Biochemist: Which surface of the target, an archease domain-containing protein from Planctomycetota, does this minibinder cover?

Structural biologist: An exposed strand edge and the helix beside it. All structures and outcomes here are computed predictions, not laboratory measurements.

Biochemist: The target sequence is: MYELFEHTADLGLRIIAPDLATLFSEAAVCLFSAVVEDLTTIRESQSWELQIPRDGGLDDLLFDWLRALLSHADVHRVLLGRFDVQVTDAGMHARIFGEPIDRDRHPLSHEVKAITYHGLTIEPRDGGWFAEIIVDI

The starting binder is: MSLPERRAREKAQEVLQEALGRSEPIDFELNQIGDVTKDGETPFLATVFDEETREWHFVILWVSPDGERVNVIYTLDGESHQ

Co-folded model of the target and the binder:
């Protein structure tokens, strides 16, 4: 489960999940739900594999994950809508799915300019996981 | 060549050599892909096409202003699908 929330002039991502893999995939979905009004418009015609080393805590890993996705989307001019995530001792591996941006077909919403460490929380909760992070728009 | 660019190139070479299983220097393109971040990091993208596998390899790097830290994300193009 994920949701967006208002935070001053920026936007918050909030995620609750039963495990880390789901937490990271739902965080990615939440991020792109801020970028596109209707995620179902994103086709899965292209995919990429992505690896992120774990150099610190889960908070750093979550930040690096979301920043990697933004950078990837910007570099390749794509929208991403599906994220198959595995979390390991060494970090994480993902297969990410999307397609080139089509301004006639994709209902674009916010421009997310940056992932931030502001309000960044990732912690166990009620047998699962909770995360929050603020993104600049 | 700036210090962040030199460090990005060195790290990208290391990552790509390992990913491609090669001991010889790899010929790749390196470009800065955005402005310096609020935390002072410079973002770069290294790209190379592997002729044997016909796959694109990408390394995204963020380099600290003093060049001491390089955060690295490696991605592989999983082929286009219909």
């Amino acid at each position: 489960m994920y949701e967006l929330f208002e935070h001053t002039a920026d936007l918050g991502l909030r995620i609750i999940a039963p495990d880390l893999a789901t937490l990271f995939s739902e965080a990615a979905v939440c991020l792109f739900s801020a970028v596109v009004e209707d995620l179902t418009t994103i086709r899965e015609s292209q995919s990429w594999e992505l690896q992120i080393p774990r150099d610190g805590g889960l908070d750093d890993l979550l930040f690096d994950w979301l920043r990697a996705l933004l950078s990837h989307a910007d570099v390749h001019r794509v929208l991403l809508g599906r994220f198959d995530v595995q979390v390991t001792d060494a970090g994480m591996h993902a297969r990410i799915f999307g397609e080139p941006i089509d301004r006639d077909r994709h209902p674009l919403s916010h421009e997310v300019k940056a992932i931030t460490y502001h309000g960044l929380t990732i912690e166990p909760r009620d047998g699962g996981w909770f995360a929050e992070i603020i993104v600049d728009i | 060549m700036s210090l962040p660019e030199r460090r990005a190139r060195e790290k990208a070479q290391e990552v790509l050599q390992e990913a491609l299983g090669r001991s010889e220097p790899i010929d790749f393109e390196l470009n800065q892909i955005g402005d310096v971040t609020k935390d002072g990091e410079t973002p770069f993208l290294a790209t190379v096409f592997d002729e044997e596998t016909r796959e694109w390899h990408f390394v995204i790097l963020w380099v600290s202003p003093d060049g001491e830290r390089v955060n690295v994300i490696y991605t592989l193009d999983g082929e286009s699908h219909q």

Binder Glu55, in strand 3, has no steady target contact. Tell me plainly whether E55R helps or harms binding.

Structural biologist: It helps greatly in the prediction, and becomes the incumbent, the design to beat. Arg55 forms a salt bridge with target Glu49, and binder Asn71 gains a hydrogen bond to target Asp64. Replacing a negative charge near Glu49 probably relieves repulsion.

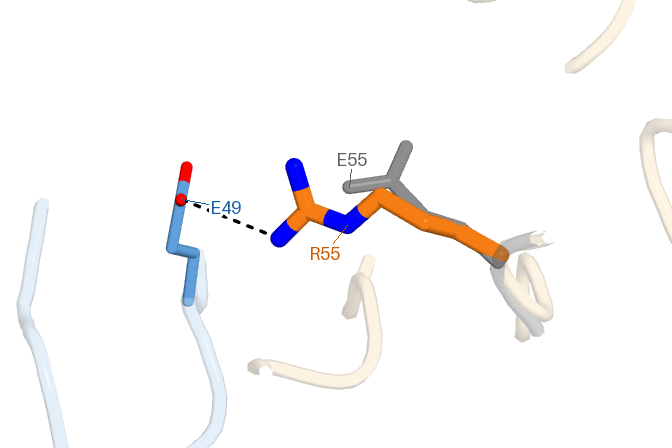
E55R beside target Glu49, with the old side chain gray, the new one orange and target residues blue. The close-ups each come from a single predicted structure, whose polar contacts are dashed; a bond that most other predictions lack is treated as absent in the text.

Biochemist: Binder Arg55 has that bridge, and Trp62 rests against target Arg67 and Ser71. Does binding get worse or better with R55Q/W62H?

Structural biologist: Much worse, the prediction says. No reliable bound arrangement emerges, so there are no contacts to interpret. Losing either the bridge or the large ring could be responsible.

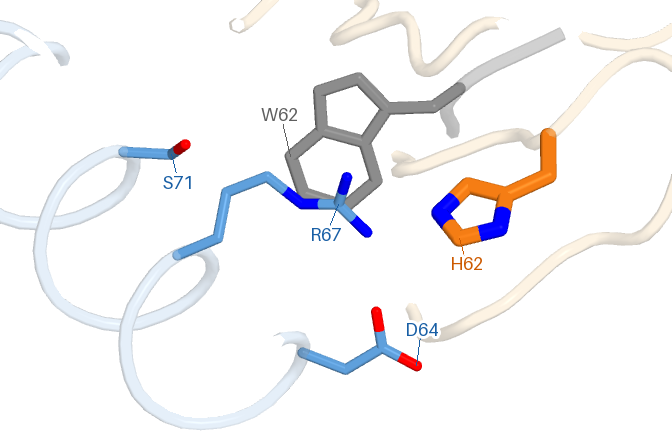
W62H with target Asp64, Arg67 and Ser71.

Biochemist: W62E/Y74Q replaces that tryptophan and binder Tyr74, which lies against target Gln51 and pairs with its backbone. Is this candidate better, worse or the same as the incumbent?

Structural biologist: Predicted to be far worse, again without a dependable placement. Removing aromatic surface from both helix and strand contacts may be the cause.

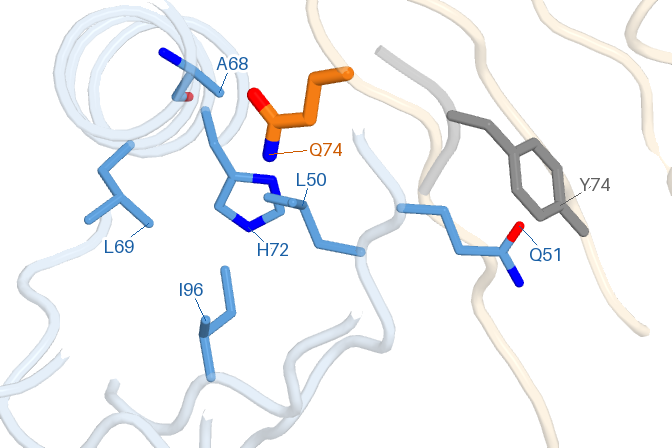
Y74Q, laid onto the incumbent's pose, with target Leu50, Gln51, Ala68 and His72.

Biochemist: Binder Glu41 forms a salt bridge with target Arg67, while binder Asp77 grazes target Ser47 and Trp48. Is E41D/D77M likely to be harmful?

Structural biologist: Yes, the predicted harm is large. Met77 reaches Trp48, but Asp41 loses the bridge, and binder Asn71 loses its hydrogen bonds to the helix. Aspartate is probably too short, though the mutations aren't separated.

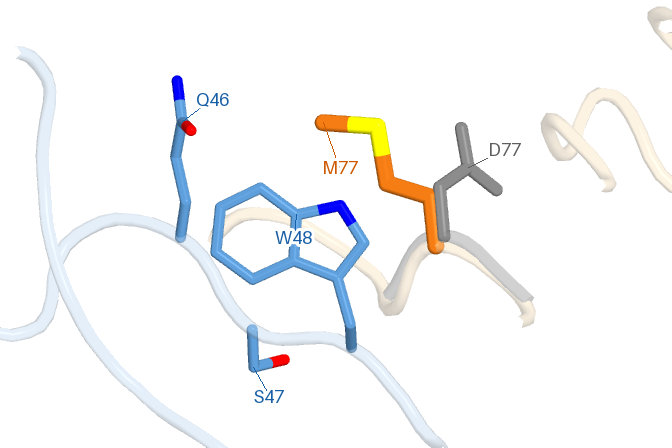
D77M with target Gln46, Ser47 and Trp48.

Biochemist: Binder Leu45 brushes target Val75, and binder Ser80 brushes target Ser45. Does L45V/S80Y help or harm?

Structural biologist: It harms predicted binding severely. The binder's Val45 falls out of contact, while its Tyr80 lies against target Gln46. These small changes don't explain so large a drop.

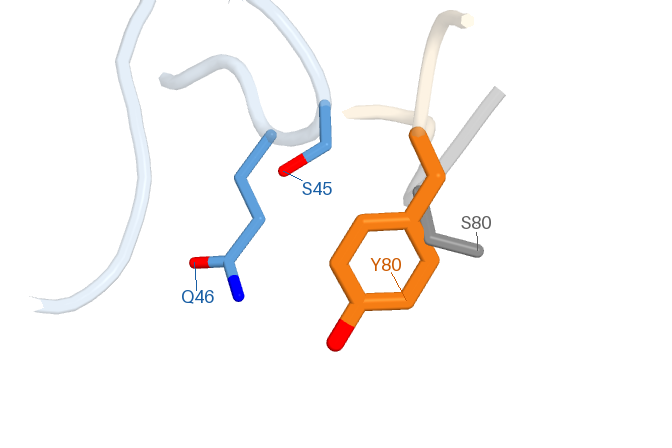
S80Y with target Ser45 and Gln46.

Biochemist: D77L/Q82E changes the binder's lightly touching Asp77 and its Gln82, which has no steady partner. Worse or better?

Structural biologist: Worse, as modelled. Leu77 meets target Trp48, Glu82 skims target Ser45, and binder Asn71 lets go of target Asp64. As with methionine, a greasy residue at 77 brings no evident benefit, though neither appears alone.

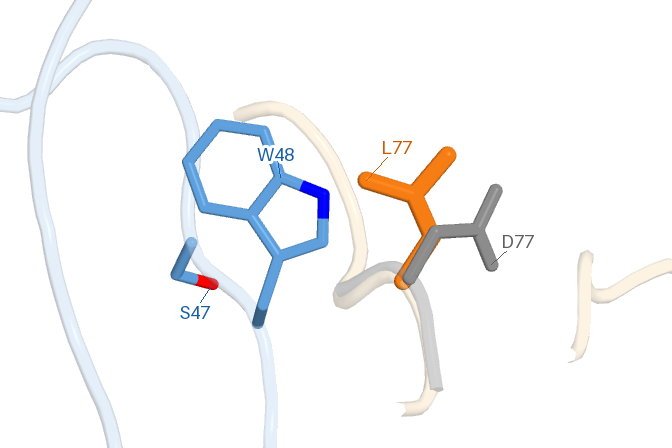
D77L with target Ser47 and Trp48.

Biochemist: Binder Trp62 sits on the helix, and binder Leu76 touches target Glu49 and pairs with its backbone. How does W62D/L76K compare with the incumbent?

Structural biologist: Its computed binding is far worse. Asp62 and Lys76 form salt bridges with target Arg67 and Glu49 respectively, but the binder shifts, losing its Arg55 bridge and Asn71 hydrogen bonds. Charge pairing apparently cannot replace aromatic packing at 62.

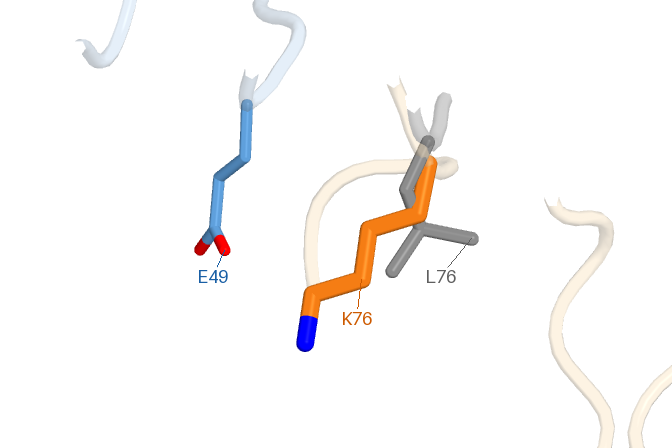
L76K with target Glu49.

Biochemist: Binder Thr75, in strand 4, contacts target Leu50. Is T75N likely to hurt?

Structural biologist: Yes, badly, by prediction. Asn75 still touches Leu50, but neighboring contacts rearrange: the binder's Arg55 bridge goes, and its Glu79 replaces Gly78 in pairing with target Ser47. A polar amide probably suits this hydrophobic spot less than threonine, with its methyl group and strand-favoring branch.

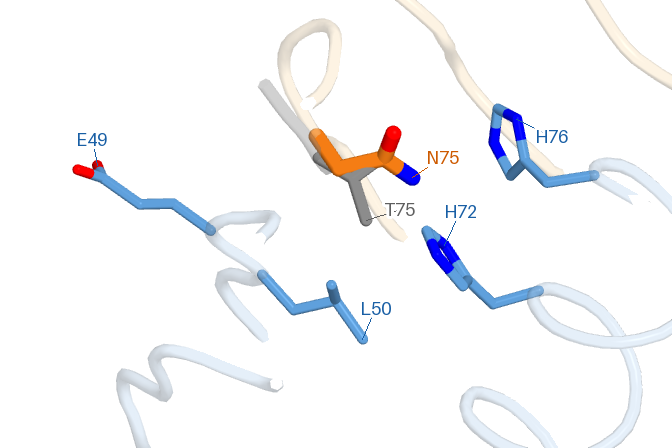
T75N with target Glu49, Leu50, His72 and His76.

Biochemist: T75I/L76R changes the binder residues lying on target Leu50 and Glu49. Does it help or harm?

Structural biologist: It helps, with a large predicted gain, and becomes the incumbent. Ile75 nestles among target Trp48, Leu50 and His72, and binder Ile33 reaches target Val75. Arg76 keeps the backbone pairing and takes over the Glu49 bridge from binder Arg55. Isoleucine plausibly fills the hydrophobic patch better, though both mutations arrive together.

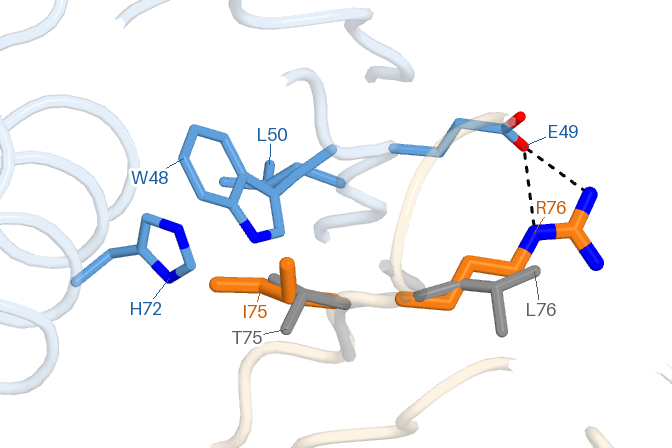
T75I/L76R with target Trp48, Glu49, Leu50 and His72.

Biochemist: Binder Arg76 now holds that bridge, while binder His81 has no stable contact. Does binding get worse or better with R76F/H81E?

Structural biologist: Most likely neither, as modelled, so the incumbent stays. Phe76 keeps the packing and backbone bond with target Glu49, and Glu81 remains free. The salt bridge looks dispensable.

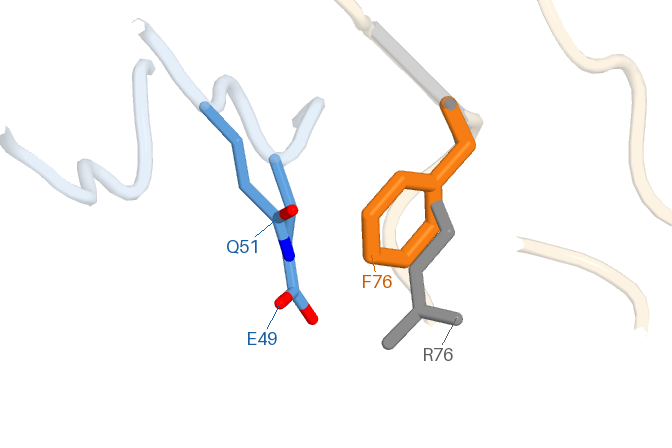
R76F with target Glu49 and Gln51.

Biochemist: L45F/H81N alters that same free histidine and binder Leu45, at the fringe of target Val75. Better, worse or the same?

Structural biologist: About the same in the prediction. Phe45 leans on target Val75 and His76, and Asn81 grazes target Ser45. Extra contact at the rim seems to add little.

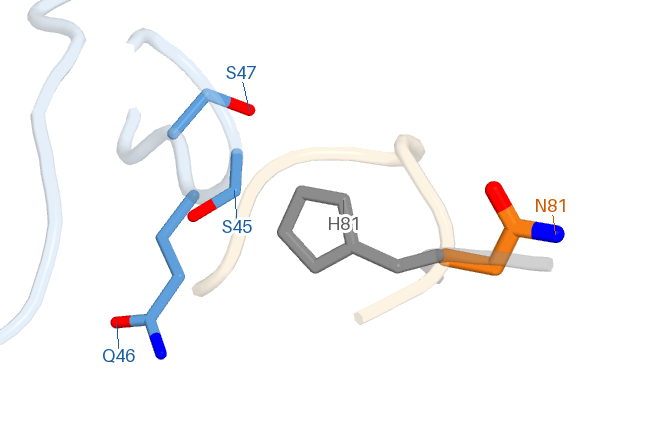
H81N with target Ser45, Gln46 and Ser47.

Biochemist: Is L45Q/R76A likely to be harmful, given the binder's light Leu45 contact and its Arg76 bridge to target Glu49?

Structural biologist: No, it is expected to be roughly neutral. Gln45 skims target Val75 and His76. Ala76 retains only the backbone bond, while binder Arg55 resumes the bridge, perhaps compensating. This points to binder Ile75 as the likelier source of the earlier gain.

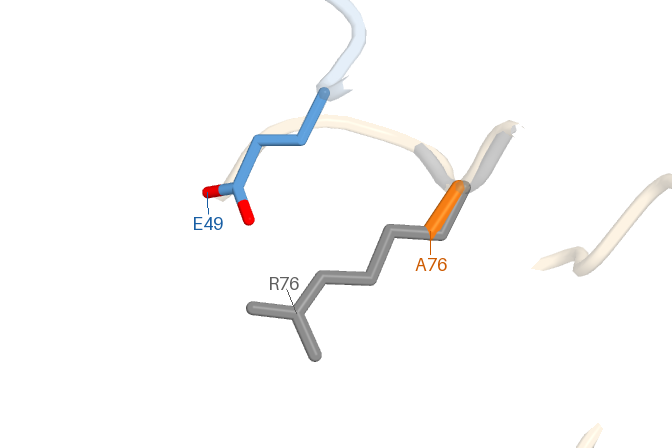
R76A with target Glu49.

Biochemist: Binder Phe58 rests on target His76, and binder Tyr74 on target Gln51. Plainly, does F58I/Y74Q help or harm?

Structural biologist: It harms, and the computed loss is large. Ile58 scarcely reaches His76, and Gln74 keeps the backbone bond but loses the packing. Flat rings probably cover these surfaces better. Both candidates carrying Y74Q fare poorly, but neither isolates it.

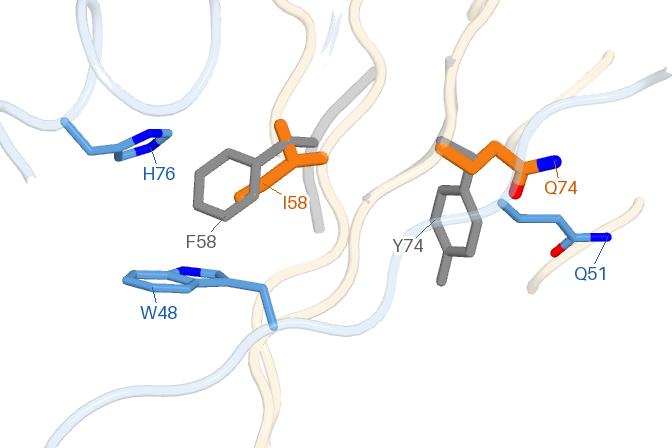
F58I/Y74Q with target Trp48, Gln51 and His76.

Biochemist: Binder Arg55 currently has no steady partner, and binder Ile73 contacts target Leu50, Ile52 and Ala68. Is binding worse or better with R55K/I73A?

Structural biologist: Better, by prediction, making this the incumbent. Lys55 stays unengaged and Ala73 touches just Ile52, but binder Ile60 and Trp62 now reach Ala68. Binder Asn71 loses its bond to target Arg67. A smaller residue at 73 may let the sheet settle against the helix, although lysine's share is unknown.

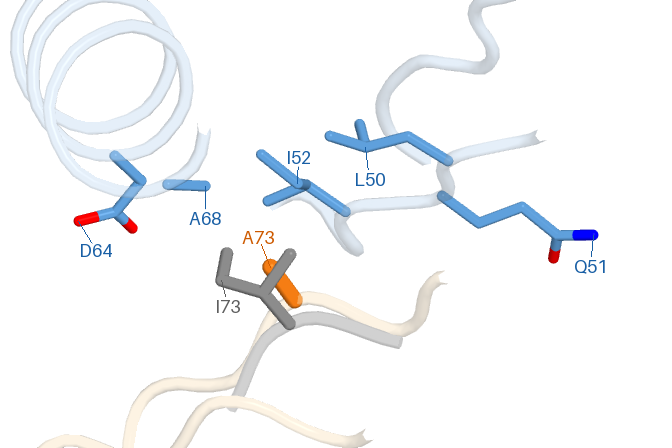
I73A with target Leu50, Ile52, Asp64 and Ala68.

Biochemist: Binder Asp77 grazes target Ser47 and Trp48, and the backbone of binder Glu79 hydrogen-bonds to that serine. Is D77E/E79V better, worse or the same?

Structural biologist: Much the same, as computed, and it isn't kept. Both new residues make only glancing contact. Binder Asn71 loses its bond to target Asp64, suggesting that bond isn't essential.

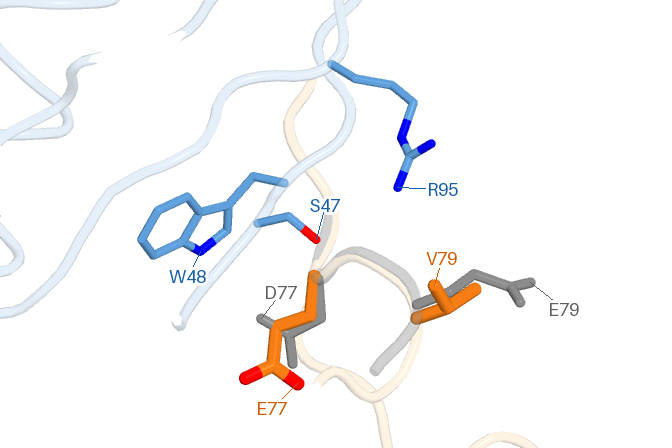
D77E/E79V with target Ser47, Trp48 and Arg95.

Biochemist: Binder Phe58 lies on target His76, and binder Trp62 on target Arg67 and Ala68. Is F58Y/W62Y likely to do harm?

Structural biologist: No, predicted binding is about level, so the incumbent stands. Tyr58 still covers His76, while Tyr62 lies against Arg67 and hydrogen-bonds to target Ser71. Large aromatic rings apparently preserve what these positions need.

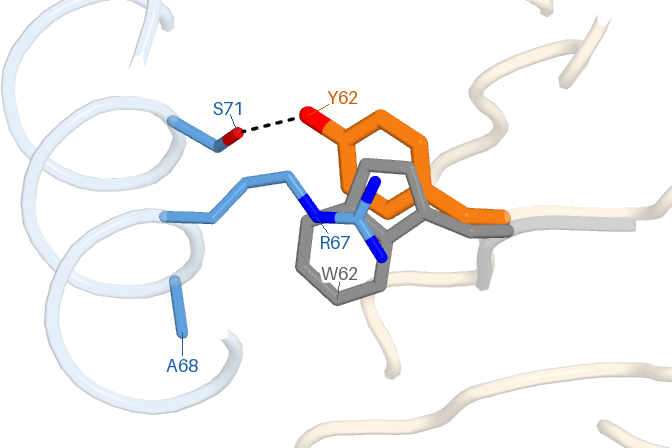
W62Y with target Arg67, Ala68 and Ser71.

Biochemist: Which candidate ranks best overall?

Structural biologist: The one carrying E55K/I73A/T75I/L76R. It is predicted to bind far better than the start, with a confidently modelled interface. Its sequence is: MSLPERRAREKAQEVLQEALGRSEPIDFELNQIGDVTKDGETPFLATVFDEETRKWHFVILWVSPDGERVNVAYIRDGESHQ

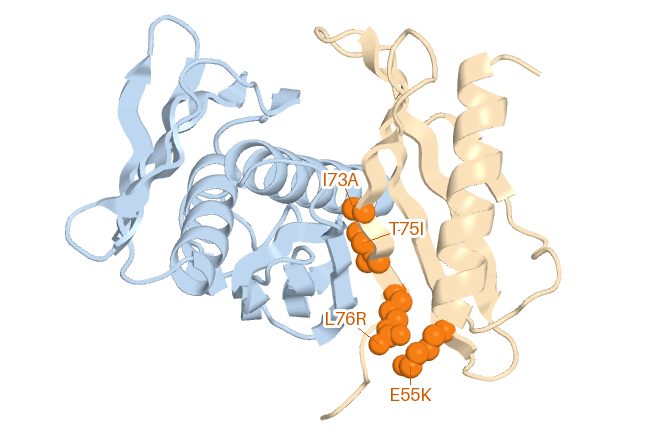
The whole final complex, target pale blue and binder pale orange, with side chains that differ from the start as orange spheres.

Biochemist: What does this target want from a binder?

Structural biologist: The predictions favor a strand paired with the target's exposed edge, with binder positions 74, 76 and 78 bonding to the backbones of target Gln51, Glu49 and Ser47. Along that strand, they favor a branched hydrophobic residue at 75 against target Trp48, Leu50 and His72, probably an aromatic at 74, and perhaps a small residue at 73. With isoleucine at 75, position 76 tolerates quite different side chains.

Facing the helix, they favor large aromatics at binder positions 58 and 62, and apparently a glutamate at 41, long enough to reach target Arg67. A positive residue at binder position 55 is preferred over glutamate, even where it needn't form a lasting bridge.

They argue against asparagine at binder position 75 and, less directly because the mutations come paired, against acids or histidine at 62 and glutamine at 74. Added salt bridges or rim contacts appear to be poor substitutes for the central packing.